# Designing a nanobody against gas vesicle protein GvpO

The target is gas vesicle protein GvpO from an unclassified Cognatiyoonia.

Target sequence: MKHEANVQFKTAQKEVDAPSMLEAISAAKSAVSSMTGQSVDAIVECKRRDGNDWSVSIDVIESHARLGDNDLLATYLVEIGSSGEVVGFCRLRRYHREDRDG

Starting nanobody, numbered sequentially along the chain: QVQLVESGGGSVQAGGSLRLSCAASGSISSFDIVAWFRQAPGKGREGVAVIKNGRPRYDAVKGRFTISQDNAKNTLYLQMNSLKPEDTAMYYCAATRERGSDPDSDRQEFEIYWGQGTQVTVSS

Here is the predicted structure of the unmutated complex.
Amino acid sequence: MKHEANVQFKTAQKEVDAPSMLEAISAAKSAVSSMTGQSVDAIVECKRRDGNDWSVSIDVIESHARLGDNDLLATYLVEIGSSGEVVGFCRLRRYHREDRDG
Amino acid sequence: QVQLVESGGGSVQAGGSLRLSCAASGSISSFDIVAWFRQAPGKGREGVAVIKNGRPRYDAVKGRFTISQDNAKNTLYLQMNSLKPEDTAMYYCAATRERGSDPDSDRQEFEIYWGQGTQVTVSS
């Protein structure tokens, strides 16, 4: 007697549907852009934390340079929980783009 | 502590409209950012529409949804028009504000409050 339908149904209800790295980055980008109203410039870092959580560092353009490309950037740290929700949100630093290249 | 409760979700055919409400137990105007997020099965939670410092913003659906706020009723709204099957998701109300920071650094922490969500299902 095979119970494949029951196994599949139970699998759809499993709590281990934690986000992948790409899903965590997508959630963090969406959270930062929507909450700050700023454009995402780059993903700086993405690390898996203990359990199924993610820590994503994202640069946004805080203000555009009046001339040239020396925009003011801000680095945000976003903590993504096991259900894909934002559980932590902070700005770590601000710096100008040319300082990053230096 | 603030509690957020969403309502107004349901099933609708493509092209239809729904209006979501988010009731706050405290003063909604005390938050720097109030927002609607959504989460479809197997995806991360994404921002849909935001009011920041009293100004509405749109980022996900380009003009089909309108966010608004009634401070007297402590309620945030999302008017959803021209609904598409890809709008099917659990919709969450969120509110954030600055939490204390070290004045000697550029570091800034934020408090985030979430509602329990309301389901929106759009059939083709």

All structures and binding outcomes here are computed predictions, not measurements.

## Candidate 1

Problem: What's the verdict on changing the binder by p.Ser105Thr/p.Ile112Trp?

Solution: Neutral. Predicted binding is about the same, so the starting design remains the incumbent. Both positions lie in CDR3, where neither serine nor threonine at 105 keeps steady contact. Ile112 rests against target Val86 and Phe89, and the larger tryptophan also reaches target Met35. Binder Gln108 gains a hydrogen bond to target Arg91, yet these additions bring no clear benefit.

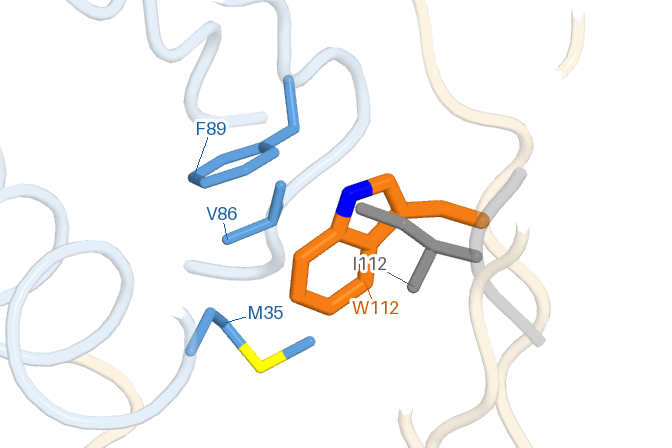
Close-up of p.Ile112Trp, with the old side chain gray, the new one orange, and target Met35, Val86 and Phe89 blue. In every panel, a dashed line is a polar contact in that particular model; the text follows the consensus of the predictions, so the two can differ.

## Candidate 2

Problem: Would p.Ile33Val/p.Asp59Gly/p.Asp106Ile/p.Phe110Leu bind any differently from the incumbent?

Solution: Yes, far more weakly by prediction, with no reliable pose. In the incumbent, CDR1's Ile33 touches target Met35 and CDR2's Asp59 grazes target Ser34. CDR3's Asp106 and Phe110 hydrogen-bond through their backbones to target Arg91 and Phe89, respectively. Losing the aromatic ring at 110 may hurt, but the four changes cannot be separated.

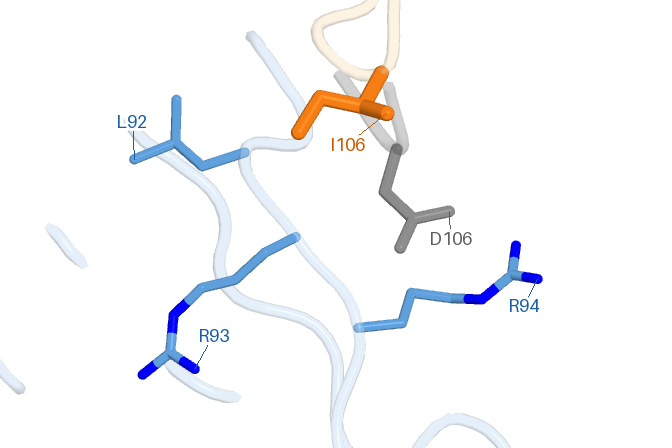
Close-up of p.Asp106Ile with target Leu92, Arg93 and Arg94.

## Candidate 3

Problem: Where does p.Glu109Gly/p.Phe110Ile stand relative to the incumbent?

Solution: Far behind in predicted binding, and no convincing complex emerges. Binder Glu109 lies against target Cys90, while Phe110 pairs backbone to backbone with target Phe89, as neighbouring strands do. A flexible glycine beside a smaller, branched side chain may support that pairing poorly.

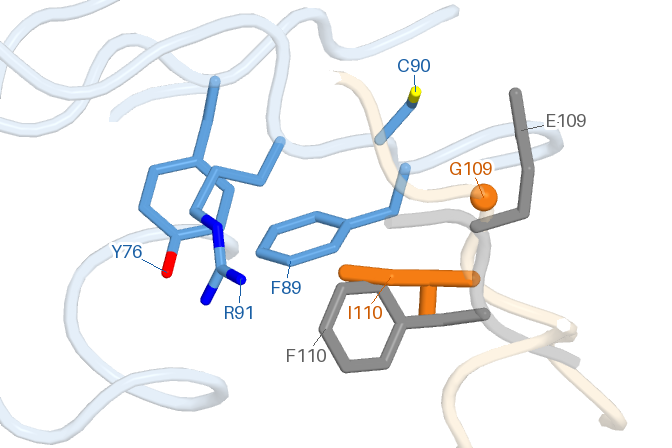
Close-up of p.Glu109Gly/p.Phe110Ile with target Tyr76, Phe89, Cys90 and Arg91.

## Candidate 4

Problem: What's the verdict on p.Asp106Arg/p.Phe110Leu?

Solution: Unfavourable, with much weaker predicted binding and no trustworthy pose. Binder Asp106 sits by target Arg91 and Arg93, where another positive charge could be repelled. Leucine at 110 stays hydrophobic but lacks the broad face of the phenylalanine that meets target Phe89 and Cys90. Either change could be responsible.

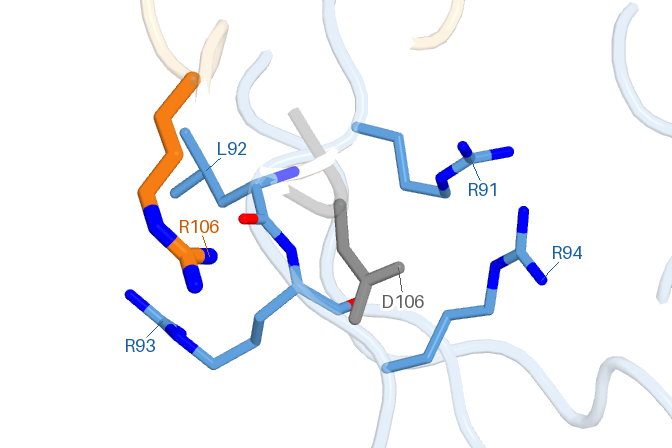
The p.Asp106Arg change laid onto the incumbent's pose, with target Arg91, Leu92, Arg93 and Arg94.

## Candidate 5

Problem: Would p.Val50Arg/p.Arg107Lys alter how the nanobody binds?

Solution: Yes, it is expected to bind more weakly. In CDR2, Arg50 keeps valine's contact with target Ser34 and adds a hydrogen bond to its backbone. In CDR3, Lys107 settles against target Leu92, which arginine only skims, and binder Ser105 gains a backbone hydrogen bond to target Arg94. These gains do not explain the decline, though confining a polar side chain at 50 may be costly.

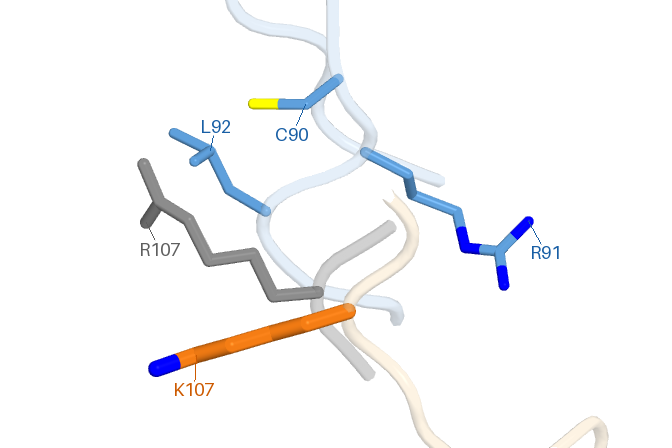
Close-up of p.Arg107Lys with target Cys90, Arg91 and Leu92.

## Candidate 6

Problem: Where does p.Ser101Tyr/p.Arg107Val/p.Gln108Glu/p.Ile112Trp stand against the incumbent?

Solution: Ahead in predicted binding, so all four CDR3 changes carry forward. Tyr101 only brushes target Arg91 and Arg94. Val107 makes a hydrophobic contact with target Leu92, and Glu108 keeps glutamine's backbone pairing with target Arg91 while adding a salt bridge. Trp112 extends its position's contacts to target Ala31.

Among other shifts, binder Asp106 gains a salt bridge to target Arg91, and Phe110 replaces framework Phe37 against target Met35. A less positive loop plausibly suits this arginine-rich strand, but no single change can take the credit.

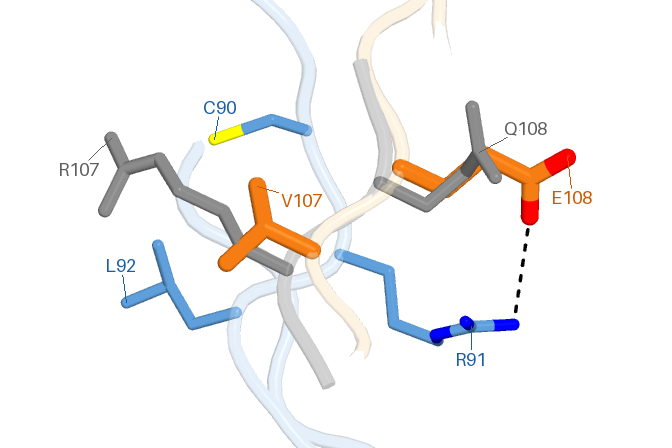
Close-up of p.Arg107Val/p.Gln108Glu with target Cys90, Arg91 and Leu92.

## Candidate 7

Problem: What's the verdict on p.Arg55Lys/p.Glu109Ile?

Solution: Unfavourable. Predicted binding falls sharply, and the binder cannot be placed with confidence. In the incumbent, CDR2's Arg55 has no lasting target contact and Glu109 touches target Cys90. Those contacts do not explain so large a loss.

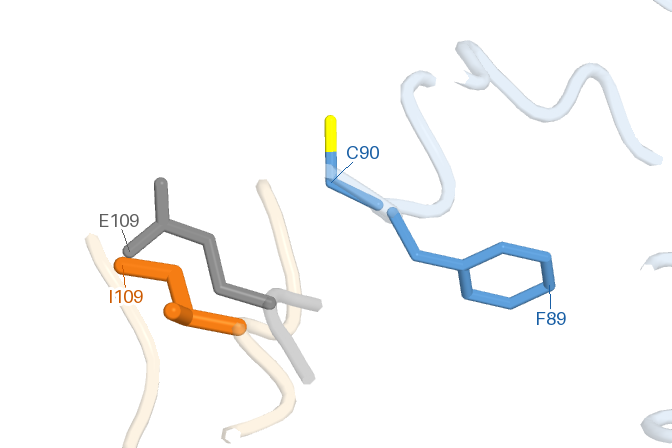
The p.Glu109Ile change laid onto the incumbent's pose, with target Phe89 and Cys90.

## Candidate 8

Problem: Would p.Glu108Leu/p.Phe110Tyr bind any differently?

Solution: No, essentially no differently by prediction, so the incumbent stays. Leu108 gives up the salt bridge to target Arg91 but retains the packing and backbone bond. Tyr110 loses target Met35 while still pairing with target Phe89. This suggests that the salt bridge is dispensable and that another aromatic ring can serve at 110.

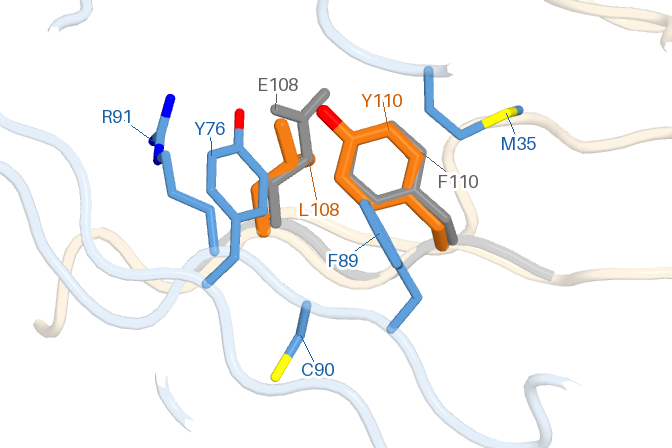
Close-up of p.Glu108Leu/p.Phe110Tyr with target Met35, Phe89 and Arg91.

## Candidate 9

Problem: Where does p.Asp106Gly/p.Val107Arg/p.Glu108Gln/p.Trp112Val stand?

Solution: Far behind the incumbent in predicted binding, with no dependable pose. The binder loses both acids that pair with target Arg91 and regains a positive charge beside target Leu92. It also shrinks the side chain covering target Ala31, Val86 and Phe89. Poorer charge matching and reduced packing may both contribute.

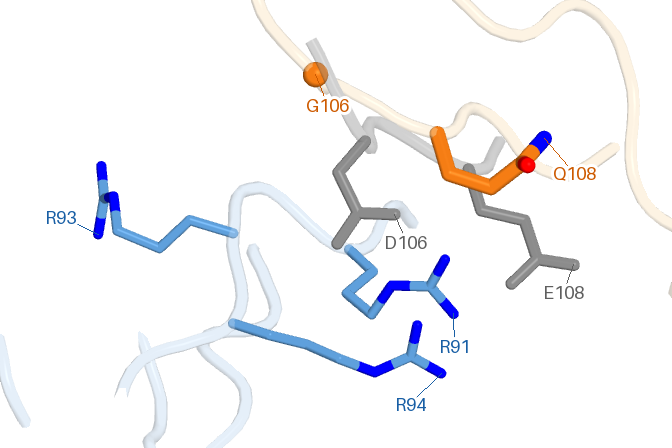
Close-up of p.Asp106Gly/p.Glu108Gln with target Arg91, Arg93 and Arg94.

## Candidate 10

Problem: What's the verdict on p.Thr96Val/p.Glu109Ile?

Solution: Favourable: predicted binding improves, and this becomes the incumbent. These CDR3 positions keep their partners, target Met35 for 96 and target Cys90 for 109. Valine replaces threonine's hydroxyl with a methyl and isoleucine removes a charge, which may suit those nonpolar, sulfur-containing neighbours. Candidate 7 also carries p.Glu109Ile, so the accompanying change evidently matters.

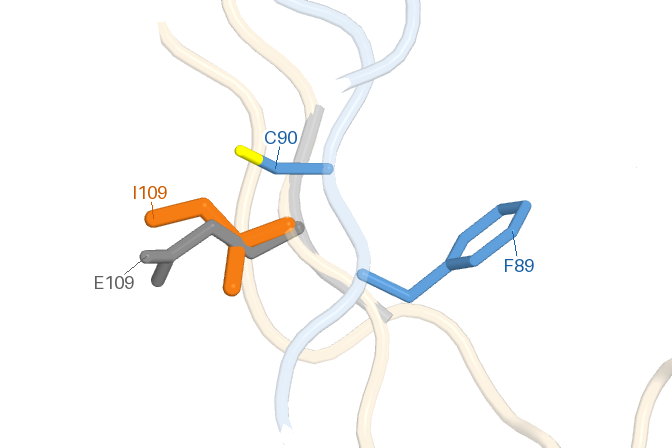
Close-up of p.Glu109Ile with target Phe89 and Cys90.

## Candidate 11

Problem: Would p.Tyr58Arg/p.Val96Glu bind differently from the incumbent?

Solution: Yes, much more weakly as modelled, without a credible pose. In the incumbent, CDR2's Tyr58 lies against target Ser33 and Ser34, and Val96 against target Met35. Placing a carboxylate beside methionine is probably costly, though replacing the tyrosine could also hurt.

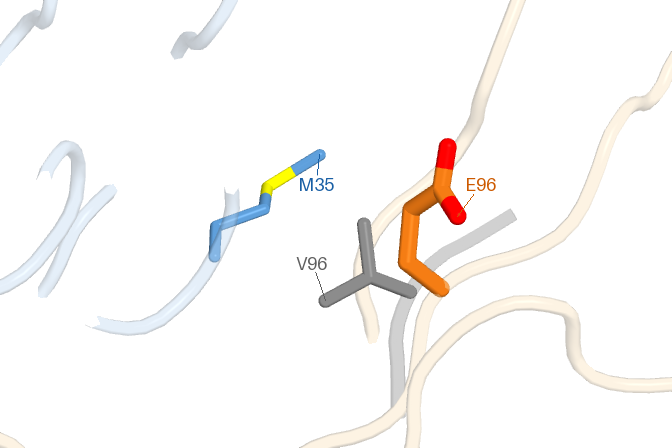
The p.Val96Glu change laid onto the incumbent's pose, with target Met35.

## Candidate 12

Problem: Where does p.Val107Ile/p.Phe110Pro stand against the incumbent?

Solution: Far behind in predicted binding, with its placement uncertain. Isoleucine is a mild replacement for the valine touching target Leu92. Proline is the likelier culprit: it removes the aromatic ring near target Met35 and Phe89, and lacks the backbone NH used in strand pairing.

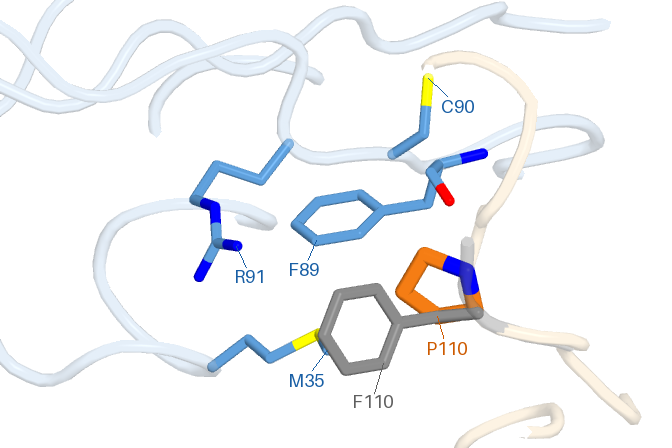
The p.Phe110Pro change laid onto the incumbent's pose, with target Met35, Phe89, Cys90 and Arg91.

## Candidate 13

Problem: What's the verdict on p.Asp106Gly/p.Val107Arg?

Solution: Unfavourable, with weaker predicted binding. Gly106 forfeits aspartate's backbone hydrogen bond and its salt bridges to target Arg91 and Arg94. Arg107 keeps contact with target Leu92 and reaches target Cys90, which binder Ile109 loses. The decline probably reflects a poorer charge match with the basic strand.

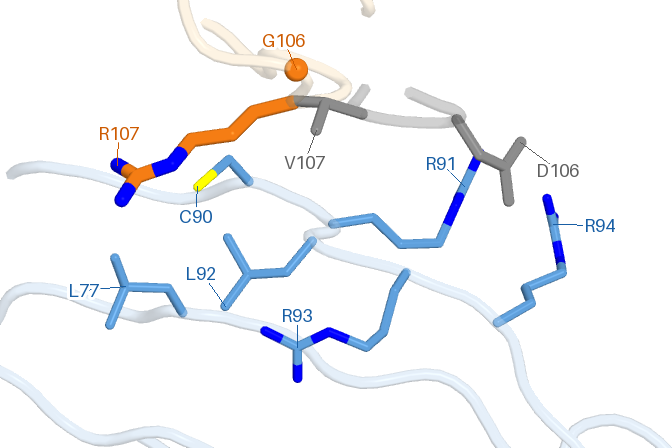
Close-up of p.Asp106Gly/p.Val107Arg with target Cys90, Arg91, Leu92 and Arg94.

## Candidate 14

Problem: Would p.Asp106Gly/p.Val107Arg/p.Ile109Pro/p.Trp112Val bind differently from the incumbent?

Solution: Yes, far more weakly by prediction. The salt bridges from 106 disappear again, and Pro109 only skims target Phe89 and Cys90. Whereas Trp112 spans target Ala31, Met35, Val86 and Phe89, valine scarcely reaches the last. New contacts, including a salt bridge from binder Glu108 to target Arg94, do not compensate. Comparison with candidate 13 points to Pro109, Val112 or both for the extra loss.

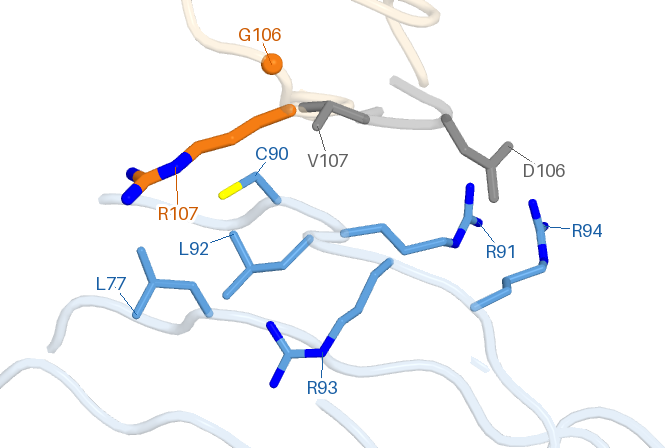
Close-up of p.Asp106Gly/p.Val107Arg with target Leu77 and Cys90 through Arg94.

## Candidate 15

Problem: Where does p.Tyr58Phe/p.Val96Phe stand?

Solution: Far behind the incumbent in predicted binding. Without its hydroxyl, binder residue 58 loses target Ser33 and only grazes Ser34. Phe96 still meets target Met35, but its ring may crowd a site that fits valine. Neither change is isolated, so the cause remains open.

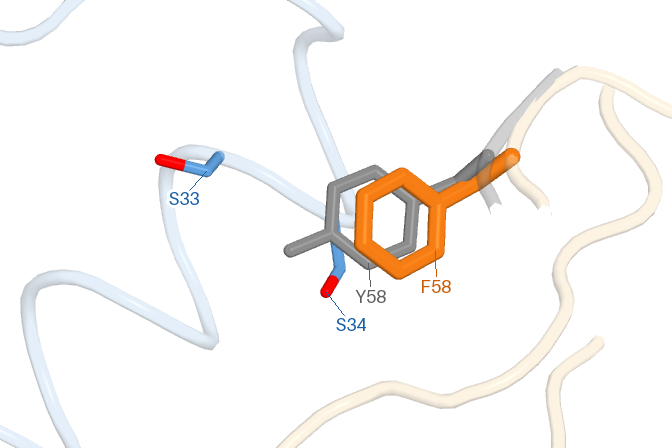
Close-up of p.Tyr58Phe with target Ser33 and Ser34.

## Candidate 16

Problem: What's the verdict on p.Val50Asn/p.Lys52Thr?

Solution: Unfavourable: predicted binding weakens. In CDR2, Asn50 trades packing against target Ser34 for a hydrogen bond to its backbone, and Thr52 loses lysine's faint contact with target Met35 and Thr36. Binder Arg57 and Asp59 gain hydrogen bonds to the same helix. As in candidate 5, extra polar bonds may not repay the loss of a compact nonpolar residue at 50.

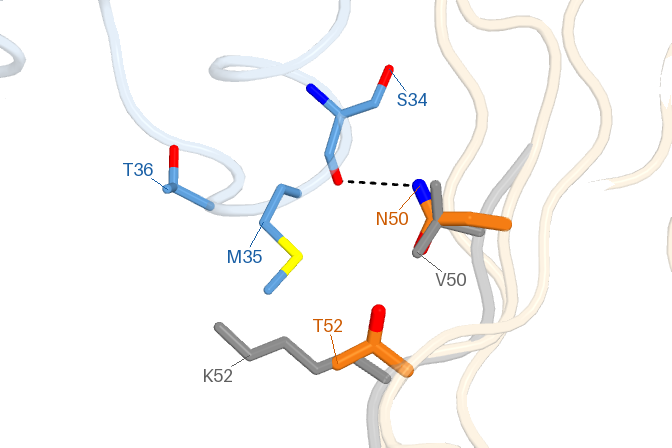
Close-up of p.Val50Asn/p.Lys52Thr with target Ser34, Met35 and Thr36.

## Candidate 17

Problem: Would p.Ser105Tyr/p.Glu108Val bind any differently?

Solution: No, predicted binding is essentially unchanged, and the incumbent stays. Tyr105, like serine, only brushes target Leu92, and binder Ile109 loses contact with target Cys90. Val108 drops the salt bridge to target Arg91 but keeps the backbone bond and packing, again suggesting that these matter more than the charge.

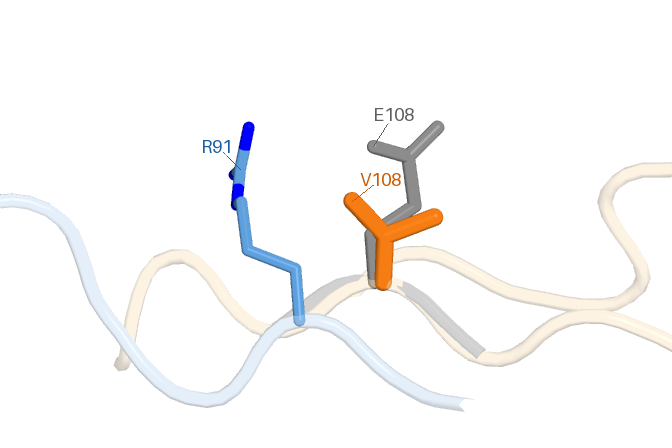
Close-up of p.Glu108Val with target Arg91.

## Candidate 18

Problem: Where does p.Glu98Arg/p.Ser105Thr stand against the incumbent?

Solution: Ahead in predicted binding, so both changes are kept. CDR3 position 98 has no steady target contact before or after, and 105 still only grazes target Leu92. Elsewhere, binder Phe37 gains contact with target Ser34, binder Arg57 hydrogen-bonds to the backbone of target Ser33 and Ser34, and binder Ile109 leaves target Cys90. The changed residues' own contacts do not explain the gain, which may be indirect.

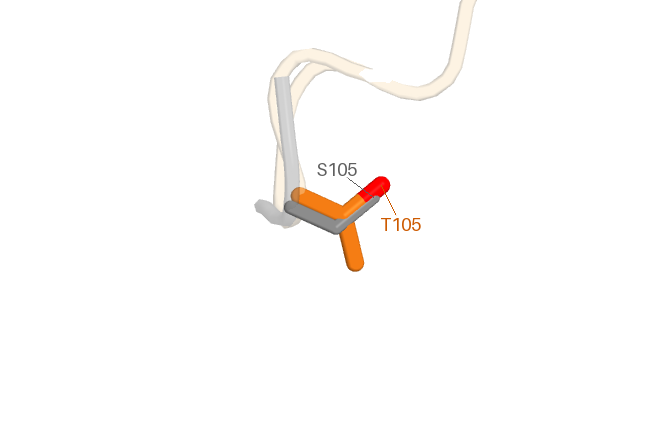
Close-up of p.Ser105Thr, with no target residue near enough to draw.

## Candidate 19

Problem: What's the verdict on p.Gly100Tyr/p.Val107Arg/p.Phe110Gly/p.Trp112Val?

Solution: Unfavourable, with far weaker predicted binding and no reliable pose. In the incumbent, Gly100 makes no steady contact, Val107 touches target Leu92, and Phe110 and Trp112 both cover target Met35 and Phe89. Removing both rings probably strips away much of the hydrophobic interface, though the other changes may contribute.

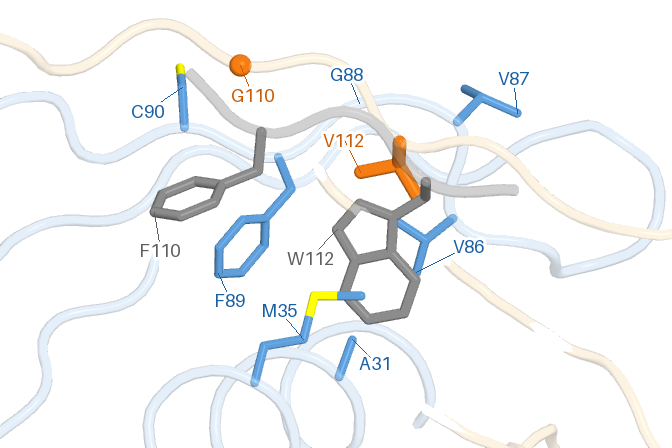
Close-up of p.Phe110Gly/p.Trp112Val with target Ala31, Met35, Val86 and Phe89.

## What GvpO wants from a binder

Candidate 18 is the best design, with far better predicted binding than the start. It carries p.Thr96Val/p.Glu98Arg/p.Ser101Tyr/p.Ser105Thr/p.Arg107Val/p.Gln108Glu/p.Glu109Ile/p.Ile112Trp.

Final sequence: QVQLVESGGGSVQAGGSLRLSCAASGSISSFDIVAWFRQAPGKGREGVAVIKNGRPRYDAVKGRFTISQDNAKNTLYLQMNSLKPEDTAMYYCAAVRRRGYDPDTDVEIFEWYWGQGTQVTVSS

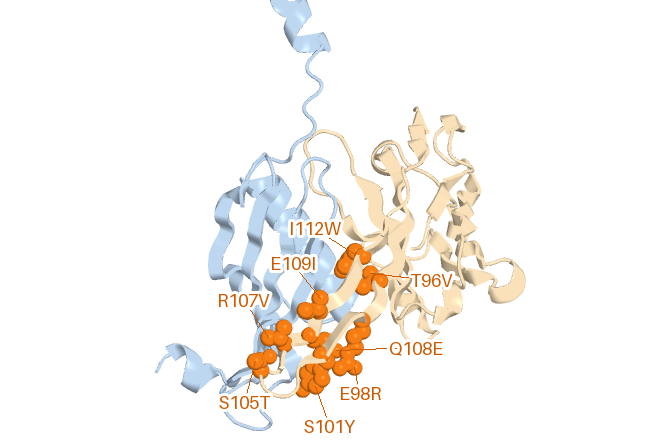
The whole final complex, with the target pale blue, the binder pale orange and side chains that differ from the start as orange spheres.

The predictions favour a CDR3 that runs alongside the target's strand, with the backbones of binder positions 108 and 110 bonded to target Arg91 and Phe89. They favour an aromatic ring at 110, tryptophan at 112 and a compact valine at 96, around the hydrophobic patch of target Ala31, Met35, Val86 and Phe89. Near the target's arginines, they prefer aspartate at 106 together with valine at 107, while 108 accepts glutamate, leucine or valine. Along the target's helix, they favour retaining binder Val50 and Tyr58.

The changes to avoid, mostly inferred from combinations, are loss of the ring at 110, proline or glycine at 109 and 110, added positive charge at 106 and 107, a small residue at 112, charge or bulk at 96, and polar residues at 50, even when they add hydrogen bonds.